The target was the ribonuclease P protein component from Maricaulis.

Target sequence: MSAPLPAVKRLKTRRQFLHAAKGKKAVRSGVVIQARSRGGSLHVRPDEIGAGFTATRKIGGAVIRNRAKRRLREIARLLLPLHGQPGIDYVFIARASTPSRDWSRLMGEVESALKDLAKGQPQGDREHKAQEA

Starting nanobody (VHH), numbered sequentially along the chain: QVQLVESGGGLVQAGGSLRLSCAASGFSSSDYVMHWYRQAPGKEREWVAAILAWTGRTHYADSVKGRFTISRDNAKNTVYLQMNSLKPEDTAVYYCNVHGLTSSGRVGEYWGQGTQVTVSA

This is the structural model for those sequences.
Amino acid sequence: MSAPLPAVKRLKTRRQFLHAAKGKKAVRSGVVIQARSRGGSLHVRPDEIGAGFTATRKIGGAVIRNRAKRRLREIARLLLPLHGQPGIDYVFIARASTPSRDWSRLMGEVESALKDLAKGQPQGDREHKAQEA
Amino acid sequence: QVQLVESGGGLVQAGGSLRLSCAASGFSSSDYVMHWYRQAPGKEREWVAAILAWTGRTHYADSVKGRFTISRDNAKNTVYLQMNSLKPEDTAVYYCNVHGLTSSGRVGEYWGQGTQVTVSA
């Protein structure tokens, strides 16, 4: 059996977003990330990571909000398999800078936030400190 | 535009070492994650290791931790997998996978064609 990276599934319902909002939170200039365990519901797959994306109207109109959410979705696709924990739902909340923030800075902020949210969770053997040649 | 070229595979006896390389072109200098995957005959593809180009942070599957090291050339766009203490169970086609910002400004995911690693008892 392979030990693949965990699958990442989209959160779709208001209930899922409200549930995650009661969890831990990490705040960065370009993003806020909330994280919470799904619990033991039969509708939750313990081997999957949940990912939701939201933006309030105060960051801009629909085009701006959709751009911000798209940028966060793409970064989550890169980073959640490596930094997310199975059974946890994550909600990524766009901030005013999210649509225009430098891509490398936004990626670094998401990575840093995910690492902070993982503190106090059961540790996996997925993370290793950087080894540069 | 985007090209991934793997090399370094071959036949080696158990306990030996090999170094795989993956040369990537068509991506930004640092805005990507590079993975190694492997697939043995009759089995599903298995994730092996990853490196984040912008920080150099690395991640490993439990089955290879302590034996394999992923690294990136500081001149960029070439990633290595140093495989030590090889076992027959490591026999597989190894694939490089790059996911991130391309030089055209779009996010993309690309796979190499694979390189065979065979570890004899």

Every structure and binding outcome described here was predicted by computation, and none was measured.

## Design 1: G56D and H99Y

Substituting G56D in CDR2 and H99Y in CDR3 weakened the modelled interaction. The binder's H99 had rested against target R77 and L78, whereas G56 had no stable contact. The variant could not be placed reliably on the target, so its contacts and the part played by each substitution were unknown. The starting nanobody remained the working design.

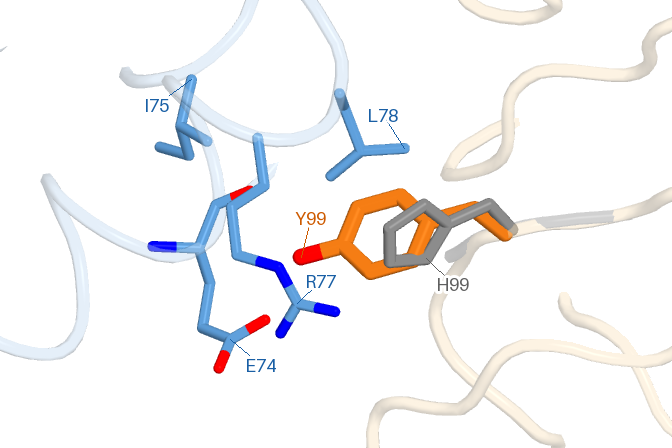
H99Y overlaid on the earlier pose near target E74, R77 and L78, with the old side chain in gray, the new one in orange and target residues in blue. In every panel, a dashed line is a polar contact in that particular model; a bond that most other predictions lack is treated as absent in the text.

## Design 2: R57Y

With R57Y alone, in CDR2, the modelled interface deteriorated. R57 had formed a salt bridge with target E111 while lying against the like-charged K115. Tyrosine cannot supply that positive charge, which may explain why no dependable binding pose emerged. Arginine was kept.

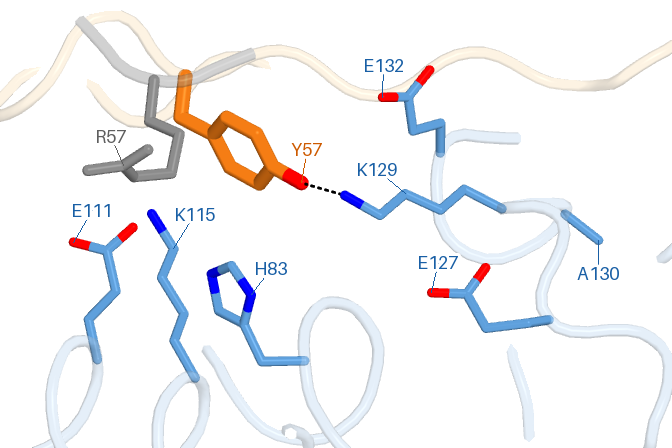
R57Y with target H83, E111 and K115.

## Design 3: L52F and G56V

The CDR2 pair L52F and G56V gave a weaker modelled interaction and was discarded. L52 had fitted against target L79 and E111. A phenyl ring might crowd that site, and valine might restrict a loop conformation open to glycine, but the pose was too uncertain to support either explanation.

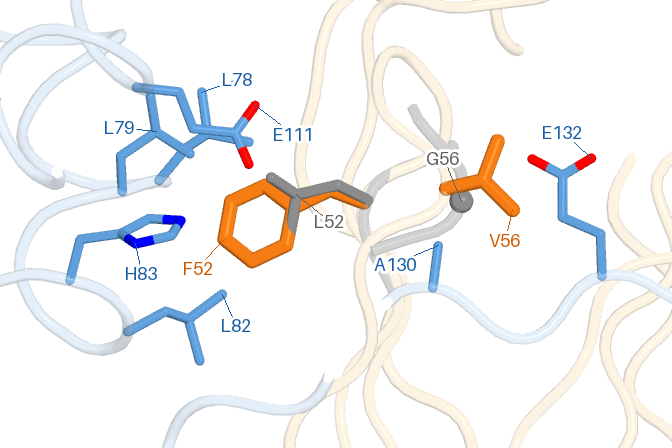
L52F and G56V overlaid on the earlier pose, near target L79, L82 and E111.

## Design 4: L101R

L101R, in CDR3, made the modelled interaction much stronger. Arginine preserved the leucine's contact with target W103, but also approached the like-charged R71, and the binder's framework residue E46 lost contact with target S2. These changes did not account for the gain. The variant became the working design.

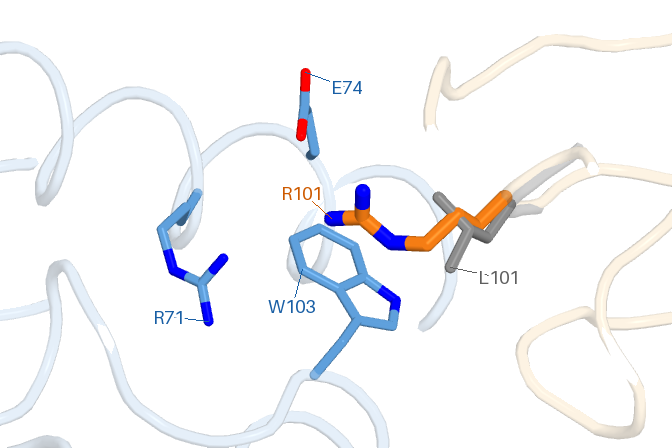
L101R with target R71, E74 and W103.

## Design 5: R57Y and V107F

When R57Y was combined with V107F in CDR3, the modelled interface deteriorated sharply. V107 had lain against target E74 and W103, and R57 had paired with target E111. No reliable pose was found. Since R57Y had already been unfavorable alone, this discarded pair said little about phenylalanine at 107.

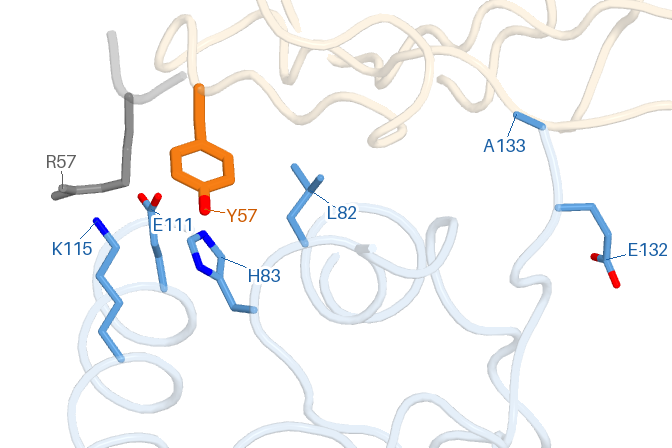
R57Y with target L82, H83, E111 and K115.

## Design 6: R57Y

Tested alone on the working design containing R101, R57Y greatly weakened the modelled interaction. The binder again had no well-defined position on the target. The arginine's salt bridge to target E111 thus appeared to matter in both backgrounds, and R57 stayed.

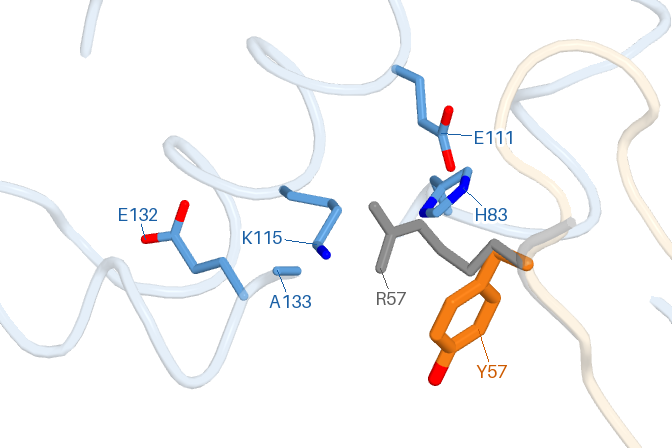
R57Y overlaid on the earlier pose, near target H83, E111 and K115.

## Design 7: D31N and R57Y

Pairing D31N in CDR1 with R57Y also produced a far weaker modelled interaction. D31 had hydrogen-bonded to target S104 and touched W103 and M107. Asparagine is similar in size and can also form hydrogen bonds, but the pose was unresolved, and R57Y could have caused the decline by itself. Neither was retained.

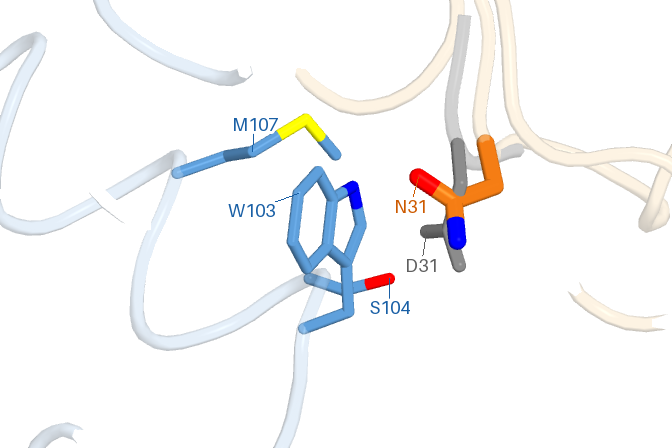
D31N overlaid on the earlier pose, near target W103, S104 and M107.

## Design 8: R57F and V107R

R57F with V107R caused a large deterioration of the modelled interface. Phenylalanine, like tyrosine, offered no charge to pair with target E111. Arginine at 107 might in principle have paired with target E74, but without a trustworthy pose there was no evidence that it did. The working design was unchanged.

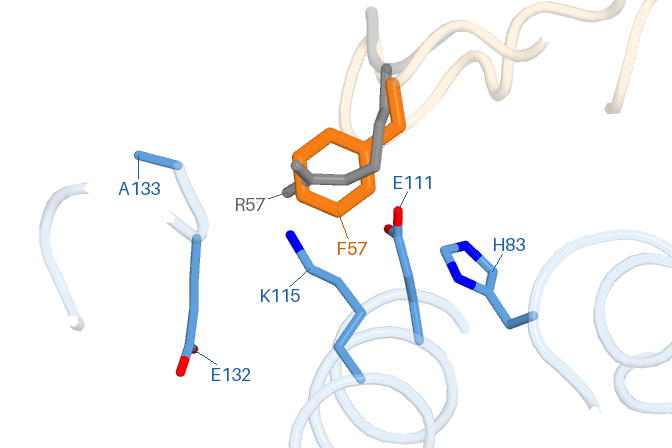
R57F overlaid on the earlier pose, near target H83, E111 and K115.

## Design 9: D31G and R57K

The modelled interaction became weaker with D31G and R57K, and both were dropped. G31 lost the hydrogen bond to target S104 and only grazed L78, W103 and M107. K57 remained near the like-charged target K115 but made no salt bridge to E111, and the binder's H35 lost contact with target L82. Positive charge alone seemed insufficient at 57, perhaps because lysine lacks arginine's reach and broad guanidinium group, although D31G confounded the comparison.

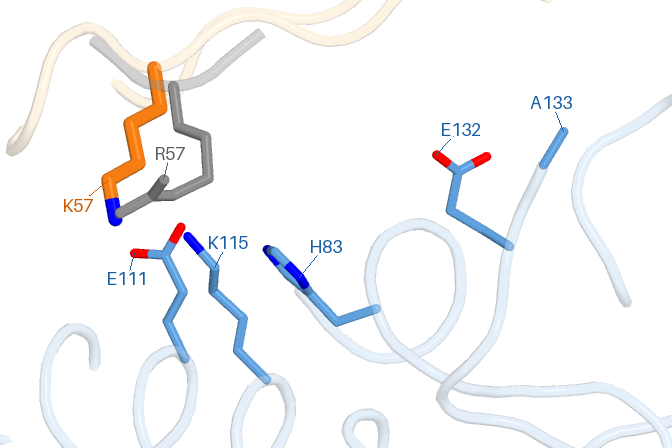
R57K with target H83, E111 and K115.

## Design 10: T55S and V107F

T55S in CDR2, together with V107F, improved the modelled interface greatly. The pose shifted, and F107 lay against target E74, R77 and L78, where valine had touched E74 and W103. The binder's R101 gained a salt bridge to target E74 and moved away from R71, while S55 lost the threonine's marginal contact with target E111.

The larger ring plausibly covered more of the target helix, including the nonpolar stems of its charged side chains, but the two substitutions were not separated. Both entered the working design.

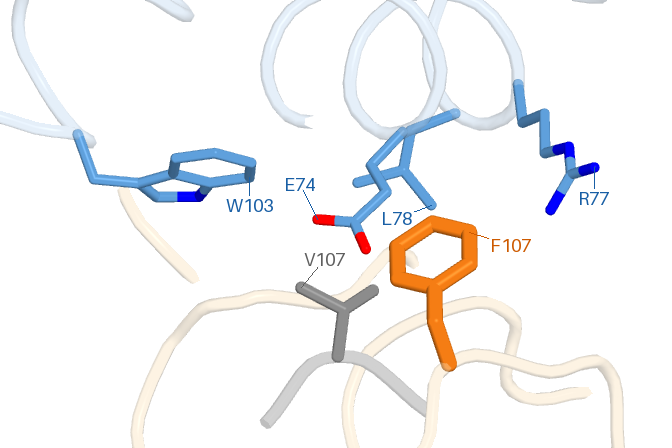
V107F with target E74, R77, L78 and W103.

## Design 11: A50I and R57Y

A much weaker modelled interaction followed the CDR2 substitutions A50I and R57Y. The small A50 had sat against target L82, and R57 had still been paired with target E111. The variant's placement was uncertain, and any effect of the bulkier isoleucine was masked by the loss of arginine. It was not carried forward.

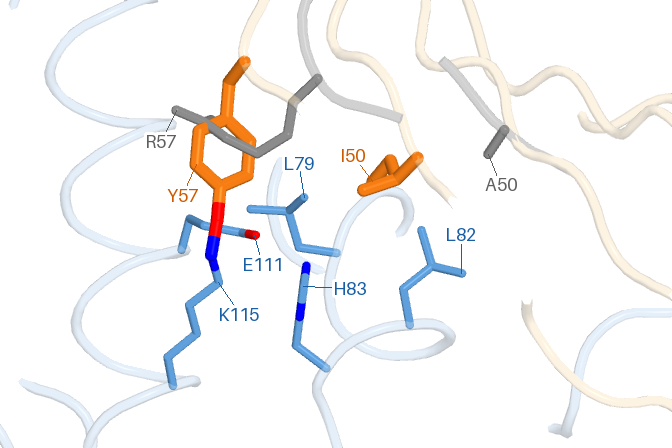
A50I and R57Y with target L79, L82, E111 and K115.

## Design 12: S30A and D31L

With S30A and D31L in CDR1, the modelled interface deteriorated. In the working design, S30 had brushed target M107, and D31 had touched and hydrogen-bonded to target W103. Neither replacement held a consistent contact. Removing both polar side chains apparently cost an attachment without gaining hydrophobic packing, and the pair was set aside.

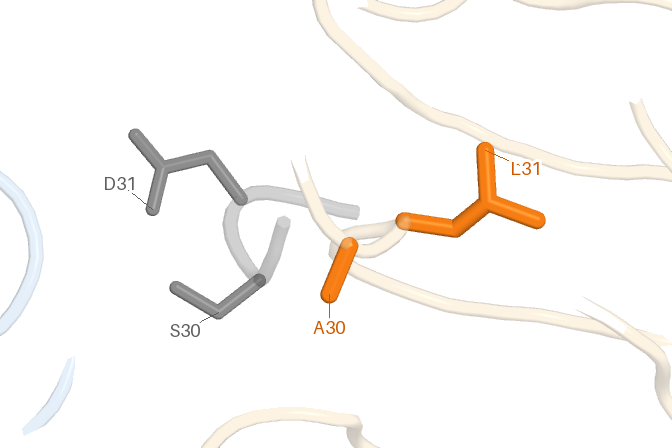
S30A and D31L, with the earlier binder overlaid on the new pose and no target residue close enough to draw.

## Design 13: F107G

F107G alone made the modelled interaction far weaker. Glycine retained none of the ring's contacts with target E74, R77 and L78, and the salt bridge from binder R101 to target E74 also disappeared. This suggested that the phenylalanine both supplied contact surface and helped position CDR3, though glycine's flexibility may have added to the loss. F107 was kept.

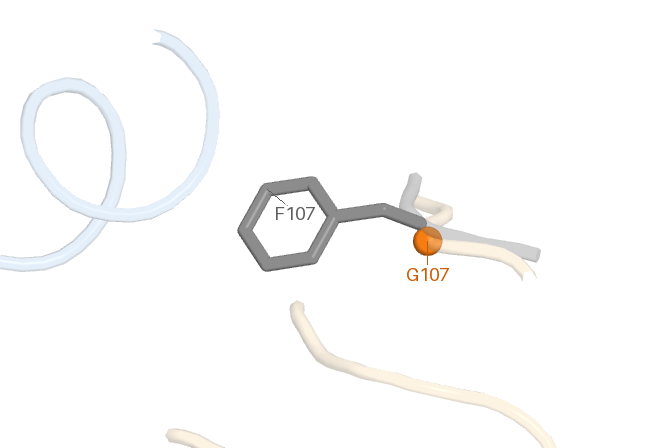
F107G, with the earlier binder overlaid on the new pose and no target residue close enough to draw.

## Design 14: D31Q and F107A

The modelled interface deteriorated substantially with D31Q and F107A. In a shifted pose, Q31 touched target W103 and M107 but lacked the aspartate's hydrogen bond. A107 reached only target E74, leaving R77 and L78. The result was consistent with a need for bulk at 107, although D31Q may have contributed. Neither substitution was adopted.

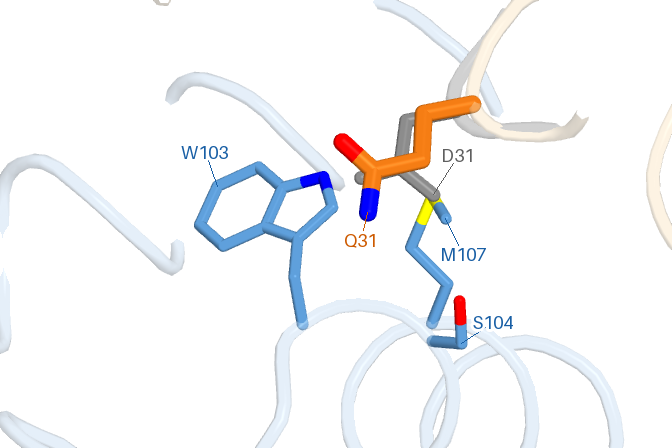
D31Q, with the earlier binder overlaid on the new pose, near target W103, S104 and M107.

## Design 15: D31N and R101L

Combining D31N with R101L, a return to the original leucine, strengthened the modelled interaction. N31 hydrogen-bonded to target S104 and touched M107, replacing the aspartate's contacts with W103. L101 settled against target W103, giving up the salt bridge to E74 but also escaping the like-charged R70.

Elsewhere, binder S55 and H59 gained hydrogen bonds to target E111 and H83, respectively, and binder R57 regained packing against target K115. Binder V33 lost contact with target L78. The benefit could not be assigned to either substitution, but arginine at 101 was evidently dispensable in this background. This became the working design.

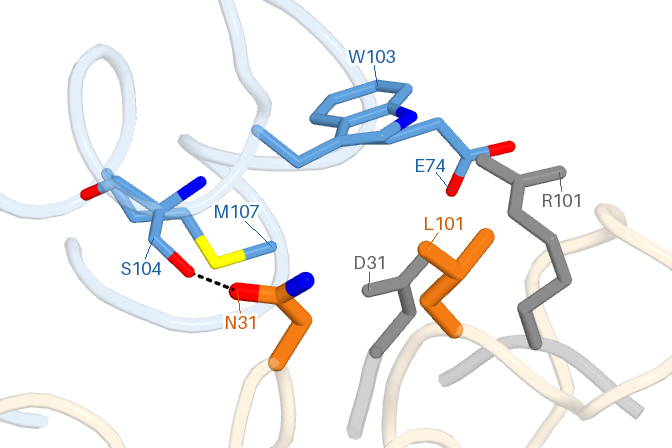
D31N and R101L with target E74, W103, S104 and M107.

## Design 16: L52P

L52P in CDR2 weakened the modelled interaction markedly and was not retained. Proline lost the leucine's contacts with target L79 and E111 and only skimmed L82. Binder H35, W47 and A50 all lost contact with target L82, and new contacts from binder V33 and W54 did not compensate. The short, rigid proline probably disturbed the surrounding packing as well as its own site.

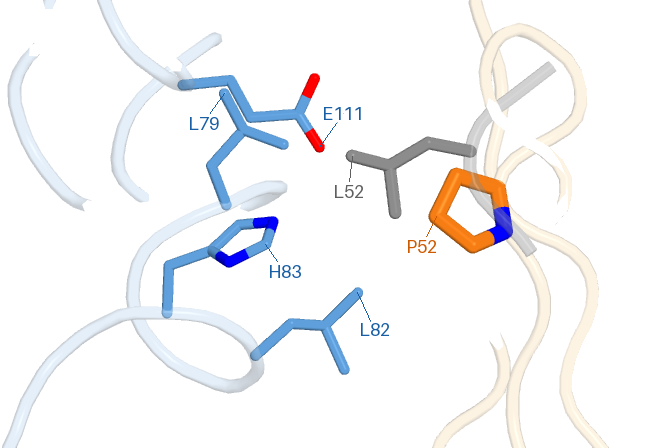
L52P with target L79, L82, H83 and E111.

## What the predictions favored

Design 15 was the best overall. It carried D31N, T55S and V107F, and had a confidently predicted interface and a much stronger modelled interaction than the starting nanobody.

Final sequence: QVQLVESGGGLVQAGGSLRLSCAASGFSSSNYVMHWYRQAPGKEREWVAAILAWSGRTHYADSVKGRFTISRDNAKNTVYLQMNSLKPEDTAVYYCNVHGLTSSGRFGEYWGQGTQVTVSA

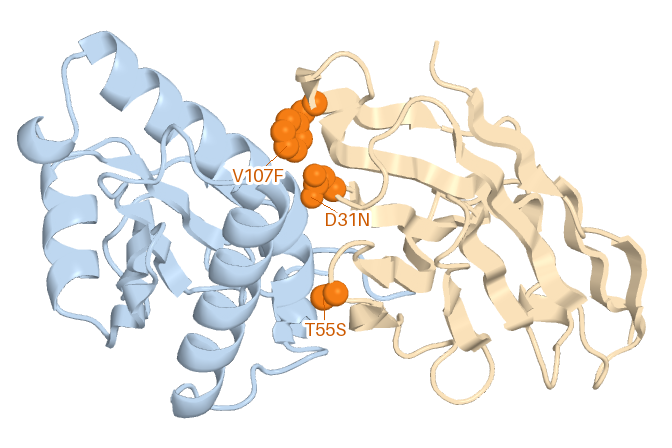
The final complex, with the target in pale blue, the binder in pale orange and side chains differing from the start as orange spheres.

The predictions favored covering a largely helical, hydrophobic target surface while pairing with its polar residues. A large aromatic side chain suited binder position 107, where phenylalanine finally touched target E74, L78, W103 and M107. Leucine suited position 52, beside target L79. Binder H35, W47, A50 and H59 surrounded target L82, and H99 lay against R77 and L78, although none of these was tested alone.

The clearest polar preference was for arginine at binder position 57, forming a salt bridge with target E111, which also accepted hydrogen bonds from binder W54 and S55. The better designs had a short hydrogen-bonding side chain at 31, near target W103 and S104. At 101, the preference appeared to depend on the background, with leucine against target W103 serving in the best design.

The predictions argued against aromatic residues at 57, very small residues at 107 and proline at 52. More tentatively, since these were only tested in pairs, they disfavored lysine at 57, phenylalanine at 52, replacing G56, and removing the polar side chain at 31.